Scientist: The target is a bacterial Zn(2)-C6 fungal-type domain-containing protein, or one domain of it: MAKCPICRTRKAKRLCPVKKQDICAICCAEKRMIELACPESCLYLRDARQAAGARRTPKLLQYLVANDKVHLFEAFDRFNAVIAMLERAIVKVQRYQFRDLTDEEVLAGVENAIKTYETLDRGIIYEHASESPRIRAVTRALLDEMERMKKTLQEQQRSDLIKTRDFLTCLEFIRETIRFERESNQDVRSWLRYAALYQPYPEEETQPLIVSG

The starting minibinder is: MTDKVERFRRAFRRQRRQRRWNQLLLAALGDGDTGGGNRERFRRFMRHVEKLFEKMMEERRRS

Structure prediction before any mutation:
């Protein structure tokens, strides 16, 4: 049985549609959706979503109750689409700007976005210019996405559906899920791996680029 | 204990209205479902919230 072409140590067991060859289960798990543009048709991606969700969800809920965060249950039920779009914005920073982005950098960026939104009614936008470009990229991505959503809702005459406070609650939900991962895992990208599972790559990115000549 | 349970009960009480609200947001934003298994992710989360709520209410009746 051939060795995994990625780690060159473990036996290759899983046919990877991205690599067009077998890779080991560990490399698949570590790199899926954050280093590999896995297609939605991959059965290992589907299985990972189900297994990871089933394992993680009870623990996350216990964490939220223990830390007095049960108000976030209603927020998730009402605004899960907005939360998913904000998570998409963060995952895009990791995929297209800073491949080595860490959960700590995401957390700092989310906290800055919260601070910015808490002062928004005063007409002041705070960005921490002395912070890492990676942290600033996360904050900018979140602010831009929330502004896009506000503009779209205004154009649809549906600004009634979400207010500044609701955006803050969505950001608080994301912040708490990052904190949960930090307390539960030693992996510096555990939150990003989980979030990325649920953010598809565009189909054209999951296929080989065909170049004539 | 009572404070946590009461906050949880308030959060759970309006579940059907919250799902309809989320659907209105999706329609107005024009993005649709973000795909990638998010619908199943959200259902799993809320199913576990329901189970946790039922467990806490059962424990209360036994005391």
């Amino acid at each position: 049985m051939a060795k995994c072409p990625i780690c060159r140590t473990r036996k290759a067991k899983r046919l990877c549609p991205v690599k067009k060859q077998d890779i080991c289960a560990i490399c698949c798990a570590e790199k899926r959706m954050i280093e590999l543009a896995c297609p939605e048709s991959c059965l290992y991606l589907r299985d990972a979503r189900q297994a990871a969700g089933a394992r993680r969800t009870p623990k996350l809920l216990q964490y939220l109750v223990a830390n007095d965060k049960v108000h976030l249950f209603e927020a998730f039920d009402r605004f899960n689409a907005v939360i998913a779009m904000l998570e998409r914005a963060i995952v895009k920073v990791q995929r297209y700007q800073f491949r080595d982005l860490t959960d700590e950098e995401v957390l700092a960026g989310v906290e800055n976005a919260i601070k910015t939104y808490e002062t928004l009614d005063r007409g002041i936008i705070y960005e921490h210019a002395s912070e890492s470009p990676r942290i600033r990229a996360v904050t900018r991505a979140l602010l831009d996405e929330m502004e896009r959503m506000k503009k779209t809702l205004q154009e649809q005459q549906r600004s009634d559906l979400i207010k500044t406070r609701d955006f803050l609650t969505c950001l608080e939900f994301i912040r708490e899920t990052i904190r949960f991962e930090r307390e539960s895992n030693q992996d510096v990208r555990s939150w990003l791996r989980y979030a990325a599972l649920y953010q598809p790559y565009p189909e054209e990115e999951t296929q080989p680029l065909i170049v004539s000549g | 204990m009572t404070d946590k349970v009461e906050r949880f009960r308030r959060a759970f009480r309006r579940q059907r209205r919250q799902r309809r609200w989320n659907q209105l947001l999706l329609a107005a934003l024009g993005d649709g479902d973000t795909g990638g298994g998010n619908r199943e992710r959200f259902r799993r989360f809320m199913r576990h919230v329901e189970k946790l709520f039922e467990k806490m209410m059962e424990e209360r009746r036994r005391s």

Where do they meet?

Colleague: The binder's first helix runs past target Glu74, Asp77 and Arg78 to a hydrophobic patch around Leu153. Its second helix covers target Leu61, Phe73 and Phe76. These structures, and every verdict on binding, come from computation rather than measurement. Each design is compared with the template, the best so far.

Scientist: What about L24E with R44M? Leu24 rests on target Leu161, and Arg44 on target Gly53 and Thr57.

Colleague: Binding is about as likely, by the model, so the template stays. Glu24 adds a salt bridge to target Arg158, while Met44 loses target Thr57, perhaps an even trade.

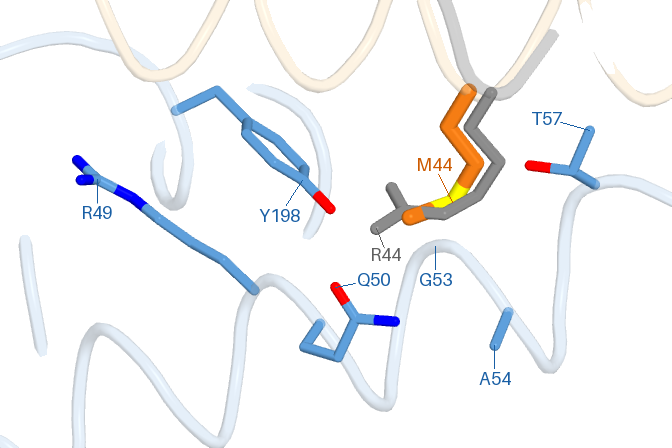
R44M near target Gly53 and Thr57, with the old side chain gray, the new orange and target residues blue. In every panel, a dashed line is a polar contact in that particular model; the text follows the consensus of the predictions, so the two can differ.

Scientist: And F42D with M46W? Phe42 touches target Phe76 and Asn80, and Met46 touches target Asp77.

Colleague: The model finds this less likely to bind, and it is dropped. Trp46 hydrogen-bonds to target Asp77, but Asp42 puts a negative charge beside that same acid and loses target Phe76. Repulsion is plausible, though neither replacement is isolated.

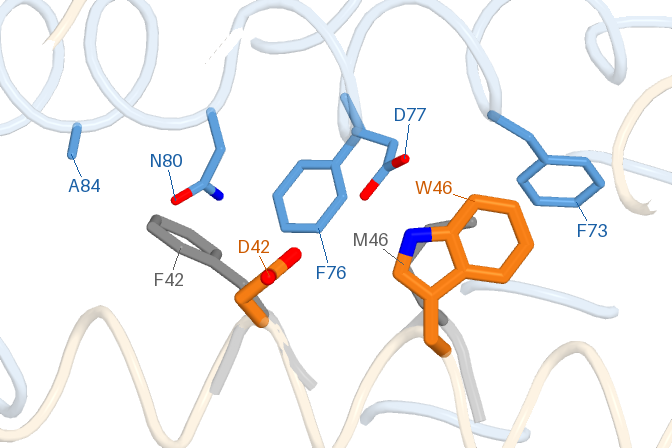
F42D and M46W near target Phe76, Asp77 and Asn80.

Scientist: L24N and F42Y revisit the residues on target Leu161 and Phe76. What happens?

Colleague: The predicted chance of binding holds, as does the template. Both contacts survive, and Tyr42 hydrogen-bonds to target Asp77 without evident benefit.

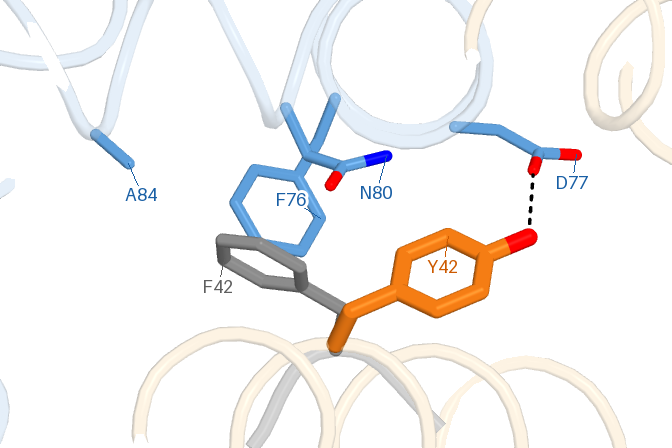
F42Y near target Phe76, Asp77 and Asn80.

Scientist: What of R10Q with A11S? Arg10 has no lasting partner, and Ala11 lies against target Glu74.

Colleague: Neither is kept, since the model sees little difference. Gln10 also lacks a partner and Ser11 only grazes the glutamate, suggesting that the alanine contributes little.

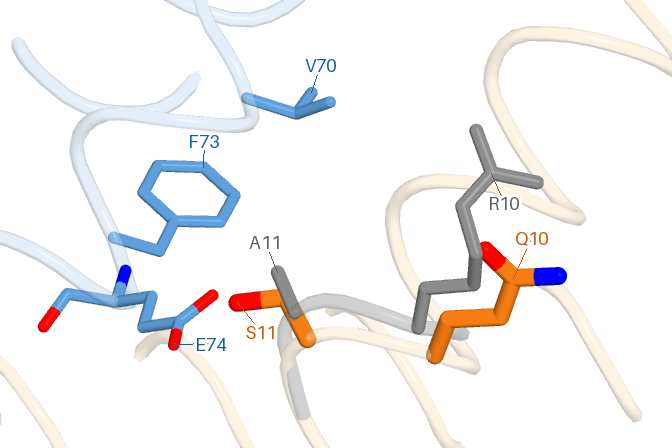
R10Q and A11S near target Val70, Phe73 and Glu74.

Scientist: How about R41P with F45M? Arg41 pairs with target Glu87 and touches Tyr198. Binder Phe45 nestles among target Leu60, Leu61, Phe73, Phe76 and Phe173.

Colleague: This design is far less likely to bind, by the model, and is discarded. Pro41 loses the salt bridge and may strain the helix. Met45 reaches only target Thr57, Leu60 and Phe76, probably filling the pocket poorly. Either could be responsible.

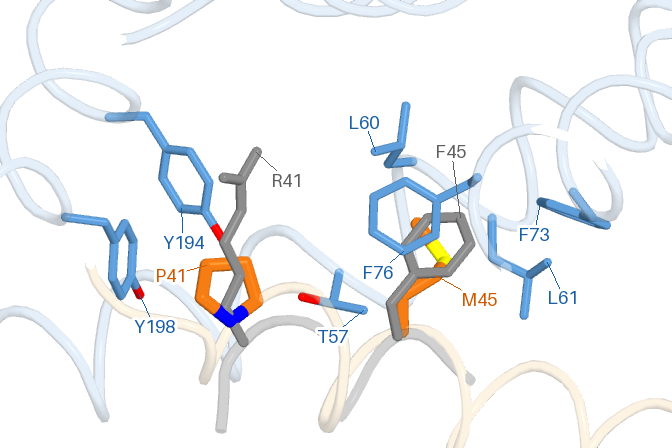
R41P and F45M near target Leu60, Phe73, Phe76 and Tyr198.

Scientist: And R7N with W21Y? Arg7 pairs with target Asp68. Binder Trp21 covers target Arg78 and Leu161, hydrogen-bonding to the leucine's backbone.

Colleague: Predicted binding is about level, leaving the template in place. The salt bridge and hydrogen bond disappear, while Tyr21 retains the packing. A new pairing of binder Arg19 with target Asp77 may compensate.

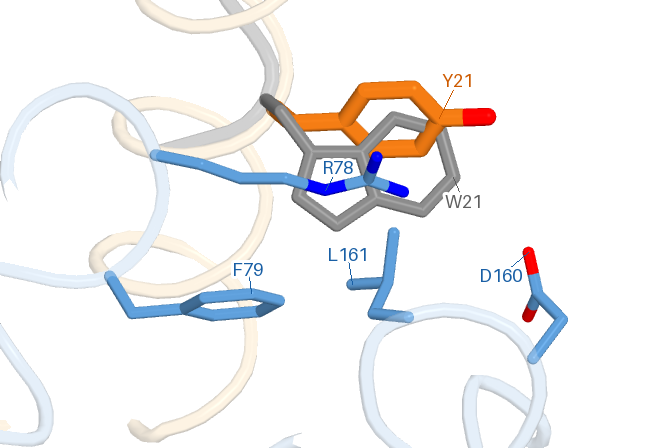
W21Y near target Arg78 and Leu161.

Scientist: W21V replaces that tryptophan again, alongside Q18N. Gln18 hydrogen-bonds to target Glu74 and Arg78 and touches Asp77. What follows?

Colleague: The model rates it more likely to bind, so it becomes the template. Asn18 keeps those contacts with a shorter side chain, Val21 touches only target Arg78, and binder Arg19 again pairs with target Asp77. A less flexible amide may cost less to hold in place, but the credit belongs to the pair.

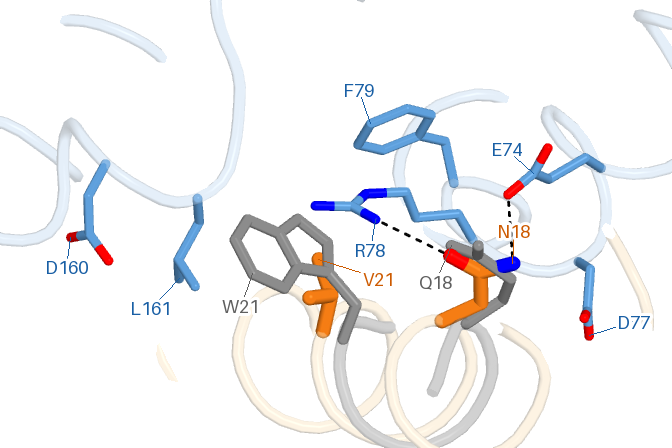
Q18N and W21V near target Glu74, Asp77, Arg78 and Leu161.

Scientist: What about L29I with R41K? Leu29 sits against target Met85, Met149, Thr152 and Leu153, and binder Arg41 pairs with target Glu87.

Colleague: It is no more or less likely to bind, by the model, and is not adopted. Ile29 trades target Met85 for Val82, and Lys41 preserves the salt bridge. Similar chemistry seems to suffice.

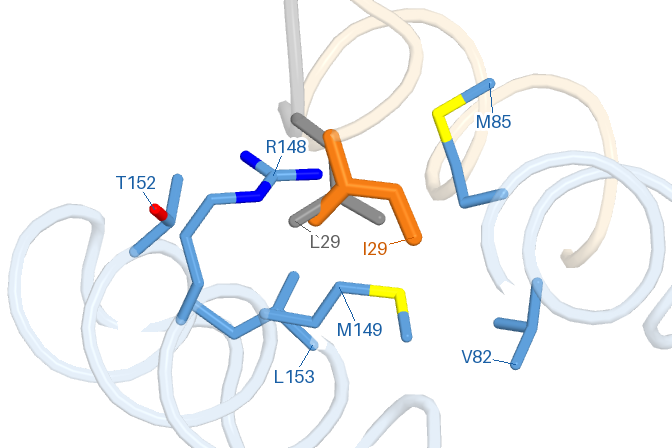
L29I near target Val82, Met85, Met149 and Leu153.

Scientist: And N18Y with N22D? Asn18 bonds to target Glu74 and Arg78, and binder Asn22 to target Asn80 and the backbone there and at Ala81.

Colleague: Binding becomes less likely in the model, so the template stands. Tyr18 loses the hydrogen bond to target Arg78. Asp22 keeps its bonds, but binder Arg19 no longer pairs with target Asp77. Extra bulk or charge may disturb this polar network.

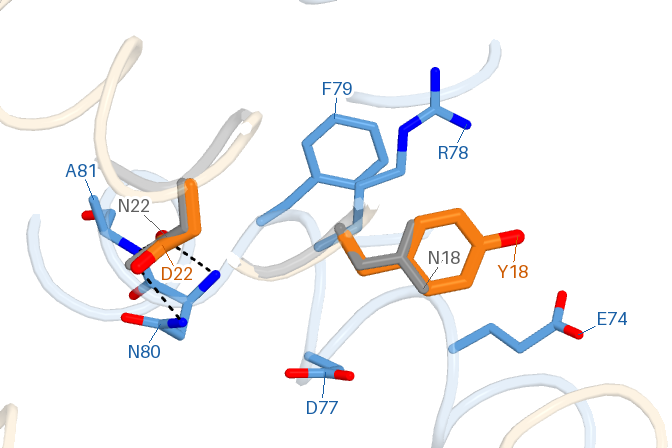
N18Y and N22D near target Glu74, Arg78 and Asn80.

Scientist: Suppose that same Asn22 gets N22Q, together with V49I? Val49 touches target Leu61 and Phe73.

Colleague: The prediction hardly moves, and neither carries forward. Gln22 bonds to target Asn80 and the Asp77 backbone, and Ile49 keeps the valine's partners. There appears to be room for an extra carbon at each.

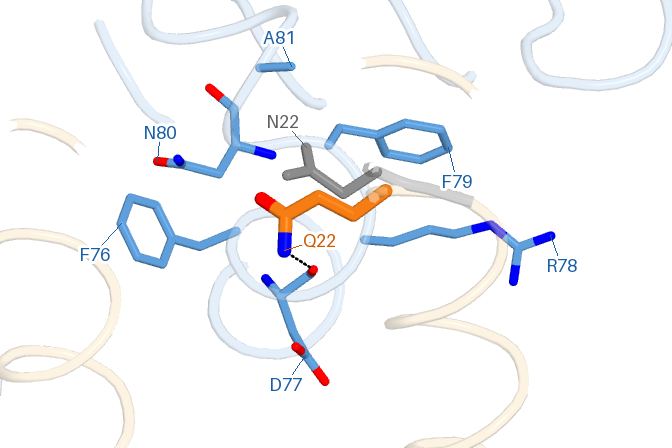
N22Q near target Asp77, Asn80 and Ala81.

Scientist: What of N18D with F45S? Asn18 links target Glu74 and Arg78, and binder Phe45 occupies the aromatic pocket.

Colleague: The model makes binding far less likely, and the design is set aside. Ser45 touches only target Phe76, presumably leaving a cavity. Asp18 forms a salt bridge with target Arg78 but sits near the target's negative Asp77, which may add to the cost.

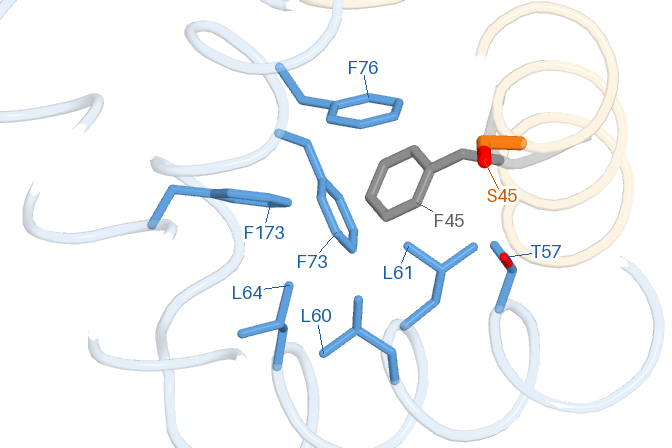
F45S near target Leu61, Phe73, Phe76 and Phe173.

Scientist: And D33S with V49L? Asp33, in the binder's loop, brushes target Arg88 and Pro200, while Val49 meets target Leu61 and Phe73.

Colleague: Modelled binding stays much the same, so the template does too. Ser33 finds no stable partner, and Leu49 keeps the existing ones. Position 49 seems to accept various branched hydrophobic residues.

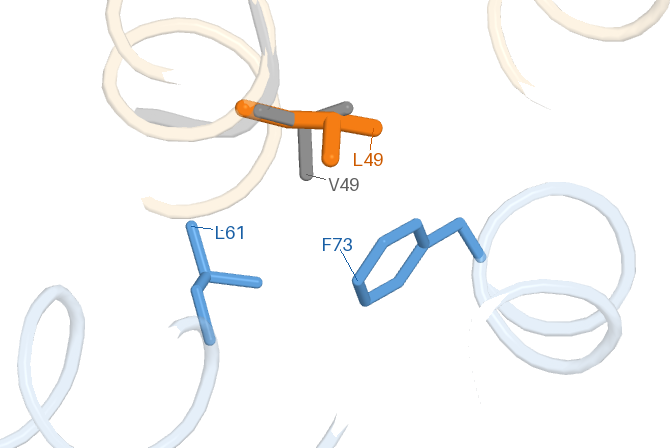
V49L near target Leu61 and Phe73.

Scientist: How about N38Y with F42Q? Asn38 bonds to the backbone of target Tyr198, and Phe42 lies over target Phe76, Asp77 and Asn80.

Colleague: By the model it is about equally likely to bind, and is not retained. Tyr38 shifts to target Ala84, while Gln42 hydrogen-bonds to target Asp77. Position 42 apparently needs no ring, which supports charge as the trouble with aspartate there.

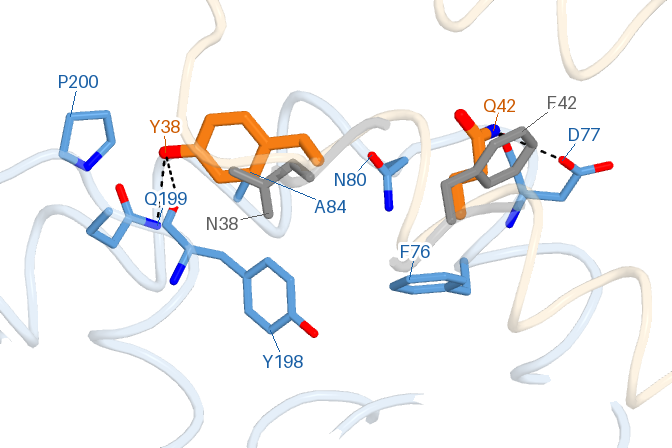
N38Y and F42Q near target Asp77, Asn80, Ala84 and Tyr198.

Scientist: And R14Y with L26I? Arg14 pairs with target Glu74, and Leu26 touches target Ala81.

Colleague: Predicted binding is similar, with no change of template. Ile26 keeps its contact and Tyr14 merely skims the glutamate, so that salt bridge looks dispensable.

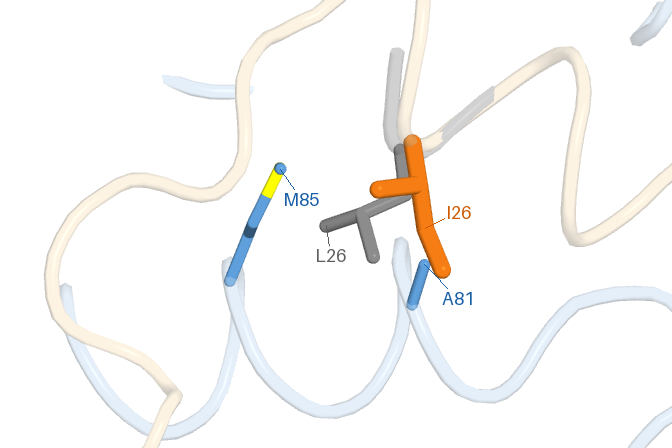
L26I near target Ala81 and Met85.

Scientist: What about N18Y with L29M? Asn18 bonds to target Glu74 and Arg78, and Leu29 reaches the patch around target Leu153.

Colleague: This one is far less likely to bind, says the model, and is dropped. Tyr18 again loses the bond to target Arg78, and Met29 exchanges target Leu153 for Arg148. Binder Phe8 and Arg14 also lose contacts, hinting that the helix shifts. Both Tyr18 designs fare worse, though neither isolates it.

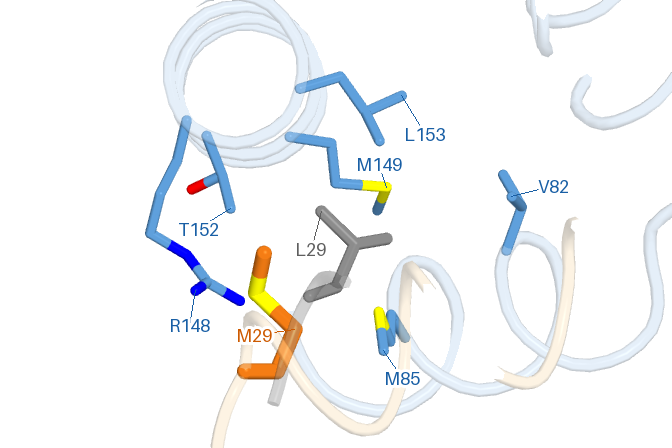
L29M near target Met85, Arg148, Met149 and Leu153.

Scientist: And L25N with D33F? Leu25 sits among target Phe79, Leu153, Leu161 and Ile162, while binder Asp33 scarcely reaches the target.

Colleague: The modelled likelihood of binding falls, so neither stays. Phe33 gains target Asn80, Ala81 and Ala84, but Asn25 loses target Phe79 and Leu153. A polar amide probably suits that oily patch poorly.

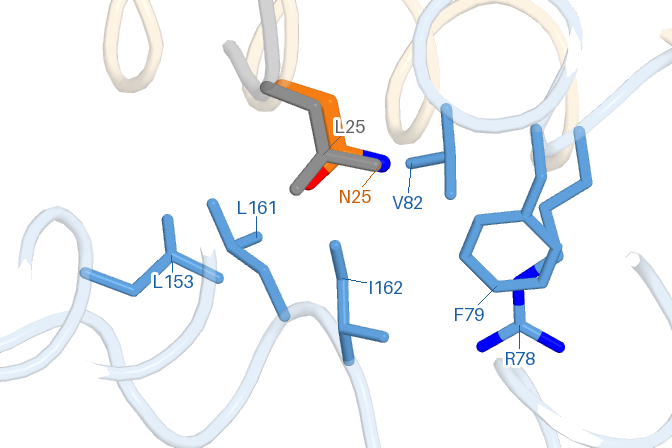
L25N near target Phe79, Leu153, Leu161 and Ile162.

Scientist: What of A11V with A28I? Ala11 touches target Glu74, and the backbone of Ala28 bonds to target Gln156.

Colleague: It is more likely to bind, by the model, and becomes the template. Val11 keeps its partner, while Ile28 lies against target Leu153, Gln156 and Arg158. Extending the hydrophobic contact is a plausible reason, although the valine may contribute.

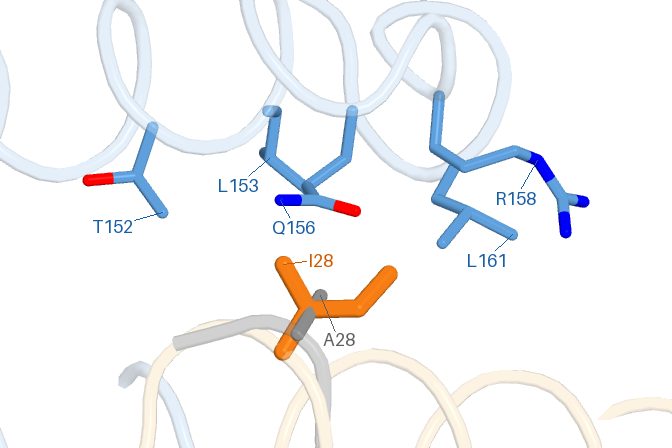
A28I near target Leu153, Gln156 and Arg158.

Scientist: Which design is best overall?

Colleague: The one carrying A11V, Q18N, W21V and A28I, which the model finds far more likely to bind than the start: MTDKVERFRRVFRRQRRNRRVNQLLLAILGDGDTGGGNRERFRRFMRHVEKLFEKMMEERRRS

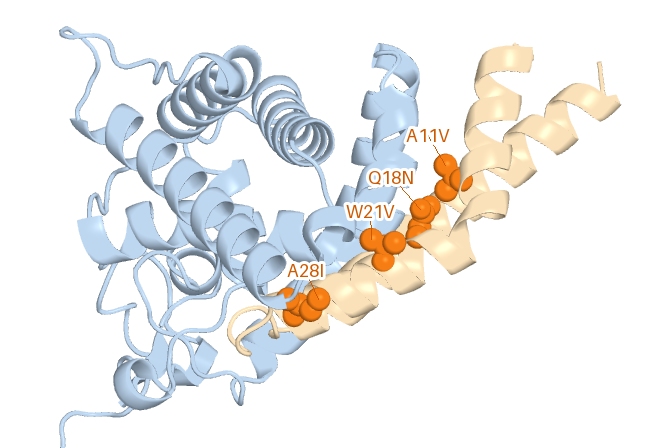
The final complex, with the target pale blue, the binder pale orange and side chains differing from the start as orange spheres.

Scientist: So what does this target want from a binder?

Colleague: The replacements come in pairs, so individual roles are inferred. The predictions favor hydrophobic anchors on both helices. Binder Phe45 fills the pocket around target Phe73, Phe76 and Phe173, while branched side chains at binder positions 25, 28 and 29 cover the patch around target Leu153.

Between these, they favor neutral amides along the target's Glu74 to Asn80 stretch: asparagine at binder position 18, and asparagine or glutamine at 22. Arginine or lysine at binder position 41 suits target Glu87. Binder positions 14, 21, 24 and 49 tolerate some variety.

The choices to avoid are those seen in designs predicted to bind less well, especially methionine or serine at 45, proline at 41, asparagine at 25, methionine at 29, tyrosine at 18, and aspartate at 18, 22 or 42, near the target's own Asp77.